User: A loop glutamate, lying between two nearby prolines, stands out in this site on benzoyl-CoA oxygenase from an Acidobacteriota bacterium. The binder is an antibody Fv.

Target sequence: MLVERELIHDPKSGTASLWSALREVMDPEVPVSLVDLGLIYDVRRLKGRVEVDLSFTATACPAMNFIQEDIRERLLAEPGIKEVSTQVVWEPPWTPDRISETGKKQLEGFGISL

Starting design: VH: EVQLVESGGGLVQPGKSLKLSCEASGFSVRRHEMHWVRQAPGRGLESVAYISGFLGLTKYADAVKGRFTVSRDNAKNLLFLQMNILKSEDTAMYYCARLKFRHDYWGQGTMVTVSS VL: DIQMTQSPSSLPASLGDRVTINCQASQDIEKFLNWYQQKPGKAPKLLIYYASKLADGVPSRFSGSGSGRDSSFTISSLESEDIGSYYCQQTFDAPFTFGPGTKLEIK

The predicted pose of the binder on its target:
Amino acid sequence: MLVERELIHDPKSGTASLWSALREVMDPEVPVSLVDLGLIYDVRRLKGRVEVDLSFTATACPAMNFIQEDIRERLLAEPGIKEVSTQVVWEPPWTPDRISETGKKQLEGFGISL
Amino acid sequence: EVQLVESGGGLVQPGKSLKLSCEASGFSVRRHEMHWVRQAPGRGLESVAYISGFLGLTKYADAVKGRFTVSRDNAKNLLFLQMNILKSEDTAMYYCARLKFRHDYWGQGTMVTVSS
Amino acid sequence: DIQMTQSPSSLPASLGDRVTINCQASQDIEKFLNWYQQKPGKAPKLLIYYASKLADGVPSRFSGSGSGRDSSFTISSLESEDIGSYYCQQTFDAPFTFGPGTKLEIK
Repeated sequence: MLVERELIHDPKSGTASLWSALREVMDPEVPVSLVDLGLIYDVRRLKGRVEVDLSFTATACPAMNFIQEDIRERLLAEPGIKEVSTQVVWEPPWTPDRISETGKKQLEGFGISL
Repeated sequence: EVQLVESGGGLVQPGKSLKLSCEASGFSVRRHEMHWVRQAPGRGLESVAYISGFLGLTKYADAVKGRFTVSRDNAKNLLFLQMNILKSEDTAMYYCARLKFRHDYWGQGTMVTVSS
Repeated sequence: DIQMTQSPSSLPASLGDRVTINCQASQDIEKFLNWYQQKPGKAPKLLIYYASKLADGVPSRFSGSGSGRDSSFTISSLESEDIGSYYCQQTFDAPFTFGPGTKLEIK
């Protein structure tokens, strides 16, 4: 849908506060944010509506629903946000290359090598 | 409403063991990282143990490593701290806590006194 | 474990004063630092997280700043209810270690 594509804007200019808020949403297994793990693929906003594309490393993870609810709860706490929807995307597949330098340092502290 | 209630503290001799419990309500302990934090009388806060959400990965302060074990019973929504080979310097109020950005939840604590 | 220090250890102040407490980590912790208030006989309460963000329900007279190894916490105008002990805590690497605390007292 061309209208849906117009909602996709520069993720750093129109959605910076939402990305900052998402750095507070942590993976349930390690104290590293979903952003630093590279699991948030995109954030789009039109007025009070937000769409989030996220990925996971496995399709059968029992935490998938909890993570999506945590994202929704956190973003709804931001001023002016009325609706949040999440979409799980599998392409491109997640790889460890998406993990930020901060994420790598935090994972190393937990004994997790990449 | 989130609540955390610690129990199992008391007077114990050095070298002995004690197991603390924390009963959680208002949330599933399995979904959240949980912490044990202690405070010796008149002293500051000291992190003791950490357990992650679903996989239950653990981390310990250097001072208790090898002596203390954090665990949980997800069905009963309980968090535990097994304390072995207790020393006088382990004397403290022990809190269980759910520490998260923007929100923190603490119990009232349970007192452990290690003395001859 | 990451070592945390605080200064001063004790801080007498008057109502209405601007109060600043400093915290230093033994390594770079970026902005992964929280500030807690603890009143006598009570559990701690989160005031500031991620170095500078206010926790829910915390008055705007409280603020924090800093990154890397050095952080500070400020009360812009001290009120009588602010008396207690204040702790920084790094949240970069578990276990999340605390500073030794600063006791804030009325002169």

How should I read the comparisons?

Advisor: The structures and every effect on binding are computed predictions, not measurements. Numbering is sequential along each chain, making that glutamate E29. Binder residues are marked VH or VL, and unmarked ones are the target's. Each variant is compared with the parent sequence, the best design so far.

User: VH F101 in CDR-H3 rests against E24 and M26. How does VH F101D affect the bound state?

Advisor: It is predicted to be strongly destabilised, and no reliable pose emerges. Aspartate removes the aromatic surface and would put a negative charge near E24, and either could be costly.

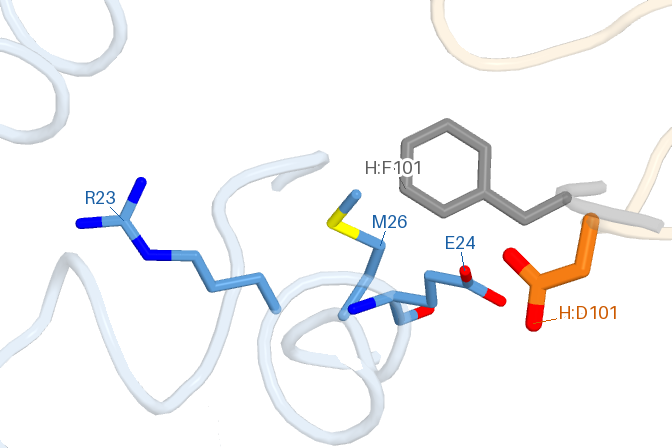
VH F101D near target R23, E24 and M26, with the old side chain grey, the new one orange and target residues blue. Throughout, dashed lines are the polar contacts of just the one model drawn; the discussion ignores those that don't recur across predictions.

User: VL F92 in CDR-L3 lies against K105 and Q106. Is complex formation favoured or disfavoured by VL F92W?

Advisor: Disfavoured, in the prediction. Tryptophan keeps those contacts, reaches T102 and adds a backbone hydrogen bond with Q106, but VH K59 loses its bond to the G109 backbone. The larger ring may shift the fit elsewhere.

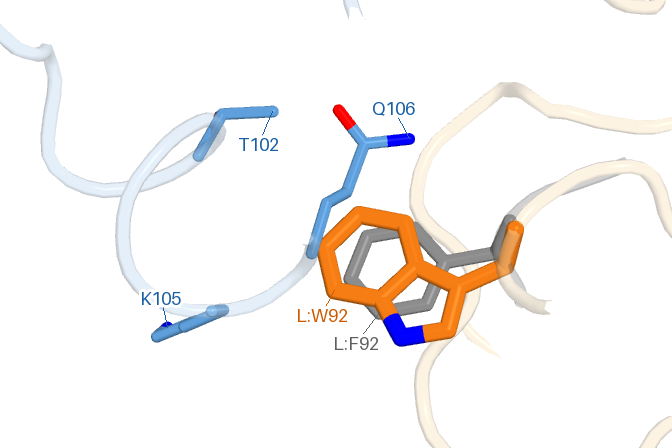
VL F92W with target T102, K105 and Q106.

User: VH L55 in CDR-H2 touches E29 and hydrogen-bonds to it through its own backbone. Is binding preserved in the VH L55N variant?

Advisor: No, predicted binding falls sharply, leaving no dependable pose. Asparagine is short and polar, so it probably cannot cover E29 as leucine does.

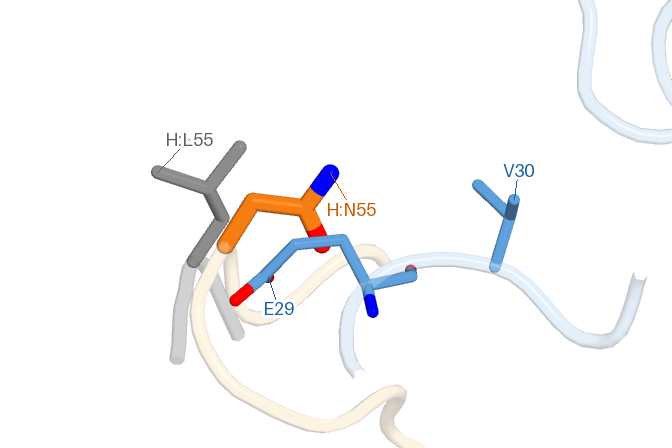
VH L55N laid onto the parent's pose, beside target E29 and V30.

User: VL F32 in CDR-L1 sits against T102, on a target helix. What does VL F32V do to the bound state?

Advisor: It greatly destabilises the modelled complex, whose arrangement becomes uncertain. Valine is hydrophobic but may be too short to reach the helix.

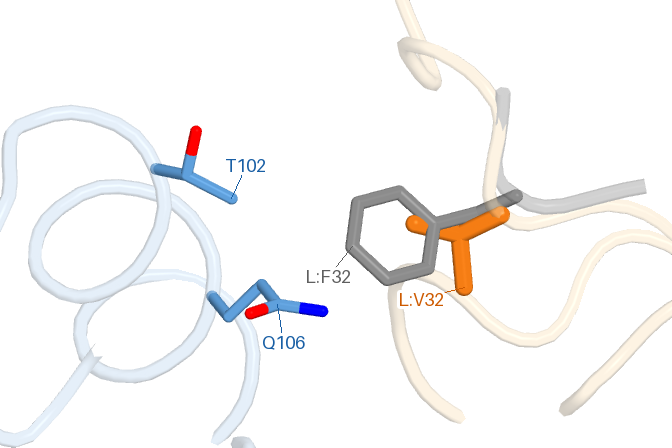
VL F32V with target T102 and Q106.

User: At that same T102 contact, does VL F32Q favour complex formation?

Advisor: Formation is predicted to be heavily disfavoured, again without a trustworthy pose. Since neither a small hydrophobic residue nor a longer polar one substitutes, the broad, flat ring seems to matter.

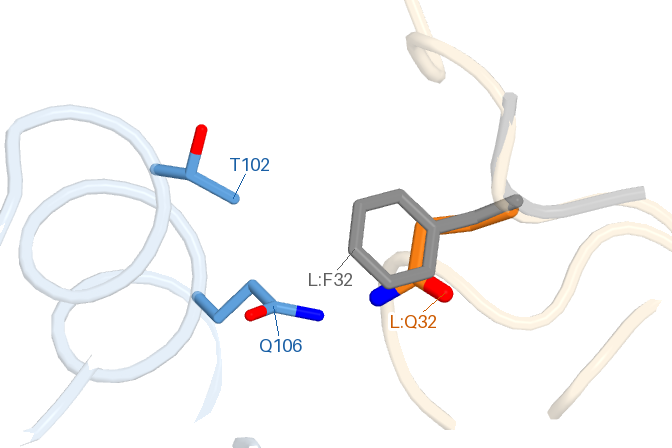
VL F32Q with target T102 and Q106.

User: VH G56 in CDR-H2 only grazes E29. Does binding survive VH G56P?

Advisor: Expected binding is much reduced, and the binder cannot be placed with confidence. So slight a contact does not explain this. Proline may forbid a backbone shape that glycine allows in this turn.

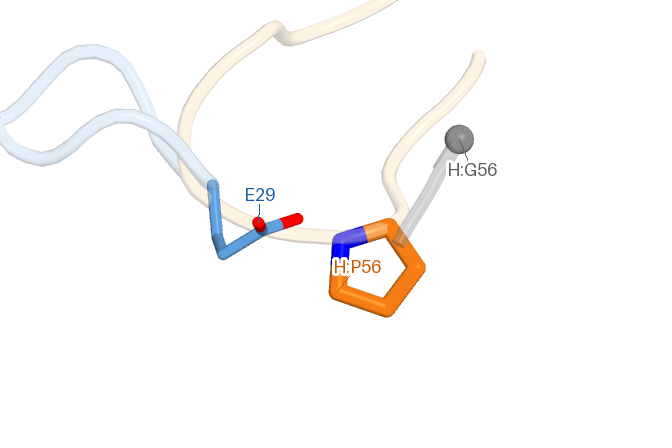
VH G56P laid onto the parent's pose, beside target E29.

User: VH E33 in CDR-H1 just brushes P31. How would you characterise the impact of VH E33Q?

Advisor: The computed bound state is stabilised, and this variant becomes the parent sequence. Glutamine hydrogen-bonds to the D27 backbone, although the bond from VH K59 to G109 is lost. A neutral amide can donate a hydrogen bond, and probably suits this acidic loop better than another carboxylate.

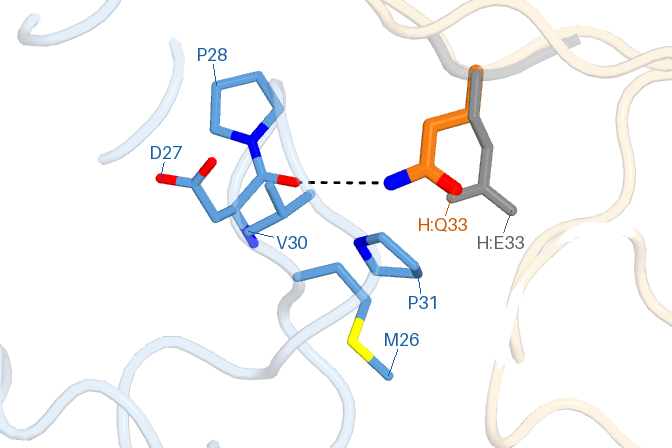
VH E33Q with target M26, D27, P28, V30 and P31.

User: VH S52 in CDR-H2 touches E29 and hydrogen-bonds to it. Is complex formation favoured by VH S52N?

Advisor: It is strongly disfavoured in the prediction. Asparagine bonds to the E29 backbone, but VH Q33 loses its bond to D27, VH F54 leaves P28, and VH K59 loses a bond to the F110 backbone. The extra bulk may prise the surfaces apart.

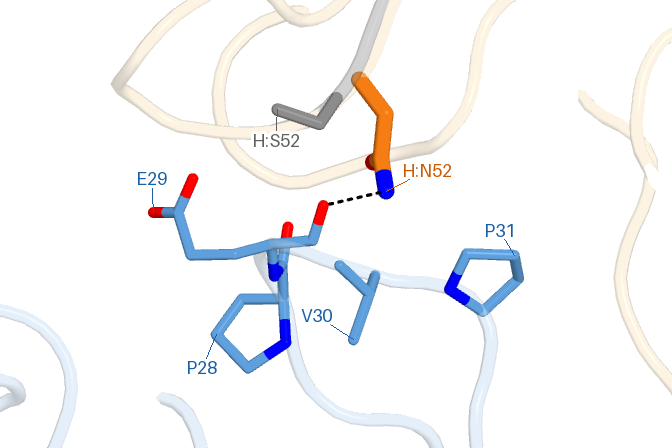
VH S52N with target P28, E29, V30 and P31.

User: VL D93 in CDR-L3 lies against G109. Is binding preserved with VL D93Y?

Advisor: Predicted binding is preserved and improved, so the mutation joins the parent sequence. Tyrosine also lies against G109, and the contacts alone do not explain the gain. Glycine leaves the helix backbone exposed, and a ring may cover it better than a charged group that prefers water.

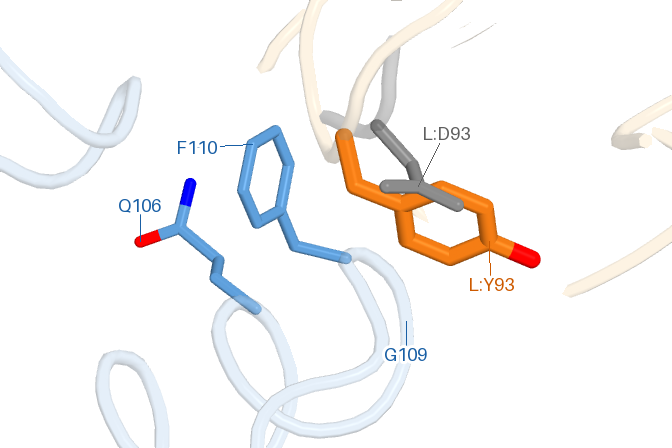
VL D93Y with target Q106, G109 and F110.

User: VL E30 in CDR-L1 contacts T102 and hydrogen-bonds to it. How does the bound state respond to VL E30H?

Advisor: It is predicted to be greatly destabilised. Histidine still touches T102 but makes no hydrogen bond, suggesting that the bond matters. Losing a negative charge in the neighbourhood of K105 might also contribute.

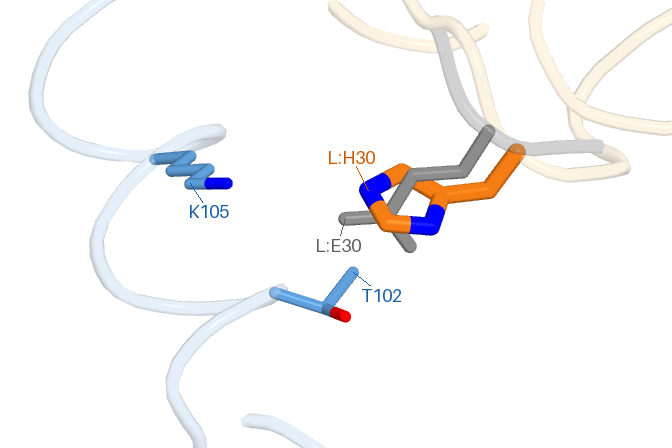
VL E30H with target T102 and K105.

User: VL A94 in CDR-L3 touches F110. Does VL A94V favour or disfavour the complex?

Advisor: Neither; modelled formation is about the same, and the parent sequence stays. Valine touches P31 instead, and VL Y93 gains contact with Q106, while VL F32 leaves Q106 and VL F96 leaves P31. These exchanges appear to cancel out.

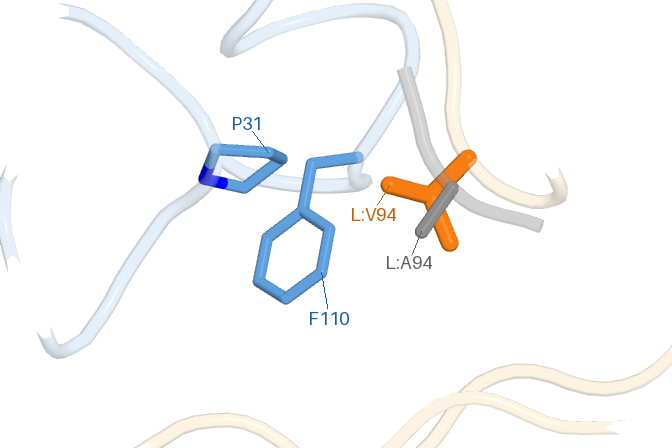
VL A94V with target P31 and F110.

User: VH L55 still has its packing and backbone hydrogen bond with E29. Is binding preserved in the VH L55Y variant?

Advisor: Yes, predicted binding is essentially preserved, and leucine stays. Tyrosine covers E29 and reaches P62, and VH Y50 gains contact with P31. However, the backbone bond goes, as do hydrogen bonds to E29 from VH S52 and VH F54. Added packing plausibly offsets those losses.

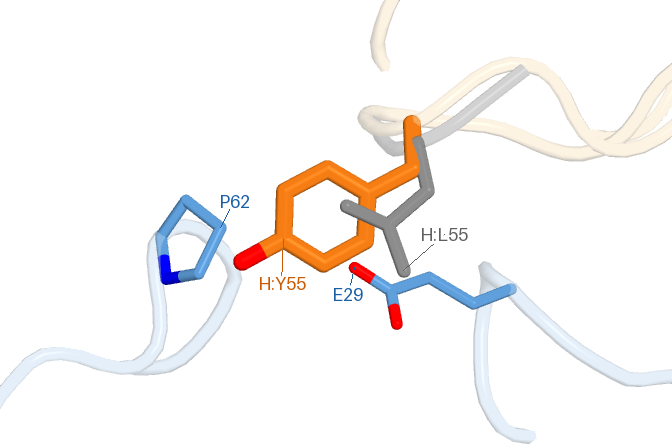
VH L55Y with target E29 and P62.

User: What is the impact of VH L55R, replacing the same leucine over E29?

Advisor: The modelled bound state is stabilised, and the mutation is carried forward. Arginine lies along E29 and forms a salt bridge with it. VH Y50 gains packing with P31 and VH F54 with E29, though hydrogen bonds are lost to E29 and between VH Q33 and the V30 backbone. Taken with asparagine and tyrosine, this suggests that the position needs enough side chain to cover E29, with positive charge as a bonus.

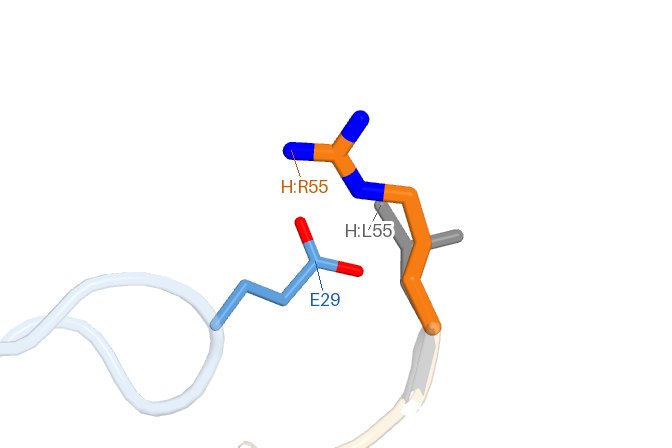
VH L55R with target E29.

User: VL Y93 rests on G109. Is complex formation favoured by the reversion VL Y93D?

Advisor: It is computed to be disfavoured, so tyrosine stays. Aspartate still touches G109, but VH K59 loses its bond to the F110 backbone. This supports the idea that a ring suits this spot better than an acid.

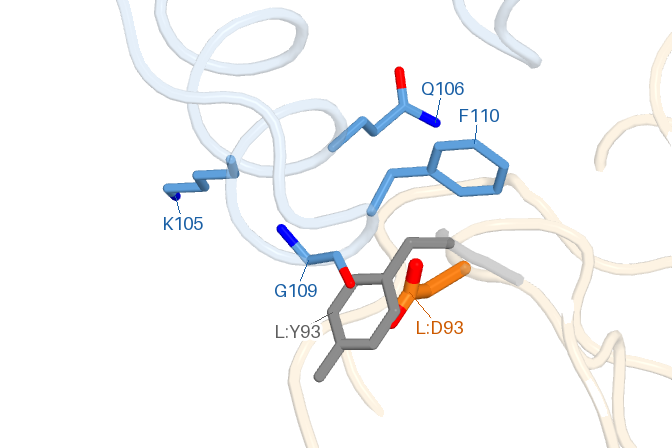
VL Y93D with target K105, Q106, G109 and F110.

User: VH H103 in CDR-H3 has no consistent contact with the target. Does binding hold with VH H103S?

Advisor: Yes, expected binding is essentially unchanged, and the mutation is not kept. Serine makes no lasting contact either, which probably explains the indifference.

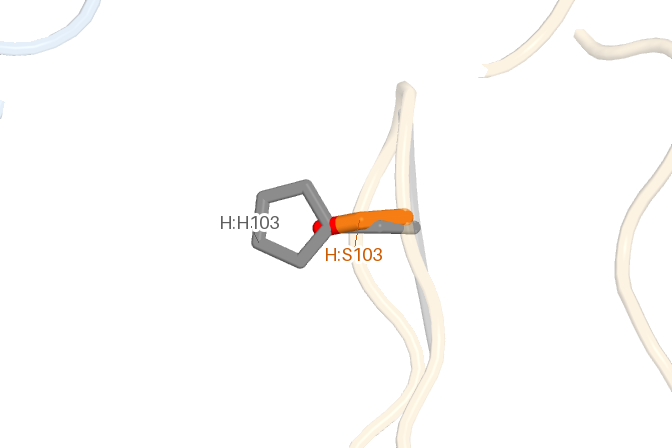
VH H103S, with no target residue close enough to be drawn.

User: In the parent sequence, VH R31 in CDR-H1 leans on F66. How does VH R31F affect the bound state?

Advisor: It is practically unaltered in the prediction, so arginine remains. Phenylalanine also leans on F66, suggesting that either a ring or arginine's long chain can supply this contact.

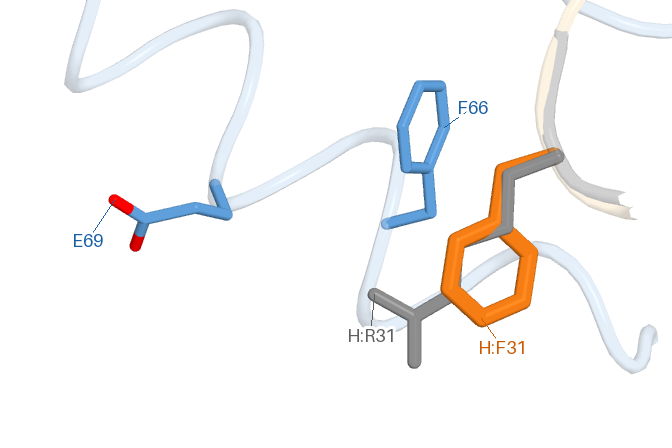
VH R31F with target F66 and E69.

User: VH S52 touches E29 and bonds to its backbone. Is complex formation favoured or disfavoured by VH S52A?

Advisor: Neither; predicted formation is about the same, and serine is retained. Alanine keeps the packing without the hydrogen bond. Asparagine made such a bond yet fared far worse, so small size seems more important than the hydroxyl.

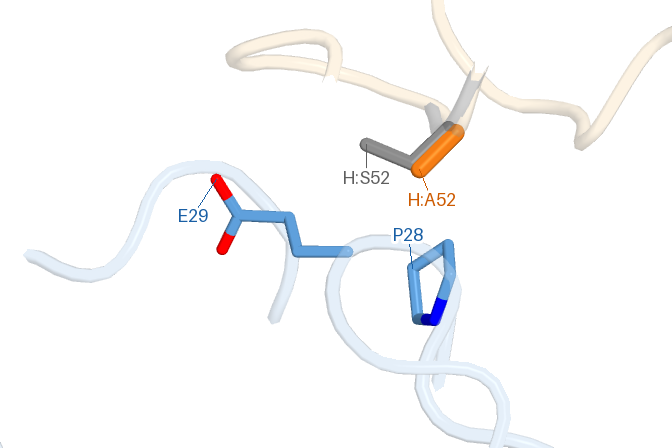
VH S52A with target P28 and E29.

User: Which design comes out best overall?

Advisor: The one carrying VH E33Q + VH L55R + VL D93Y. It is predicted to bind far better than the starting design, with a confidently modelled interface.

Final design: VH: EVQLVESGGGLVQPGKSLKLSCEASGFSVRRHQMHWVRQAPGRGLESVAYISGFRGLTKYADAVKGRFTVSRDNAKNLLFLQMNILKSEDTAMYYCARLKFRHDYWGQGTMVTVSS VL: DIQMTQSPSSLPASLGDRVTINCQASQDIEKFLNWYQQKPGKAPKLLIYYASKLADGVPSRFSGSGSGRDSSFTISSLESEDIGSYYCQQTFYAPFTFGPGTKLEIK

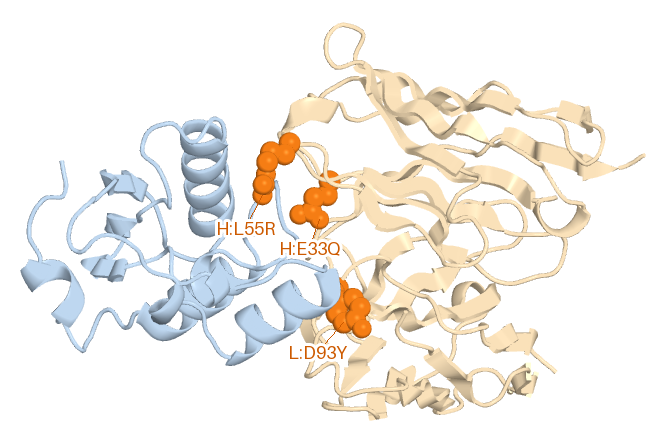
The whole final complex, with the target pale blue, the binder pale orange and the side chains that differ from the start as orange spheres.

User: What does this target want from a binder?

Advisor: Along the acidic loop from D27 to P31, the predictions favour a neutral hydrogen-bond donor at VH 33, a small residue at VH 52, a long, positive side chain at VH 55, and glycine over proline at VH 56. Along the helix from T102 to F110, they favour a hydrogen-bonding glutamate at VL 30, phenylalanines at VL 32 and VL 92, and tyrosine at VL 93. Beside E24, they favour keeping the ring of VH F101. VH 31, VH 103 and VL 94 tolerate the substitutions tried.

They argue against acids at VH 33, VH 101 and VL 93, asparagine at VH 52 or VH 55, histidine at VL 30, removing the ring at VL 32 and enlarging it at VL 92.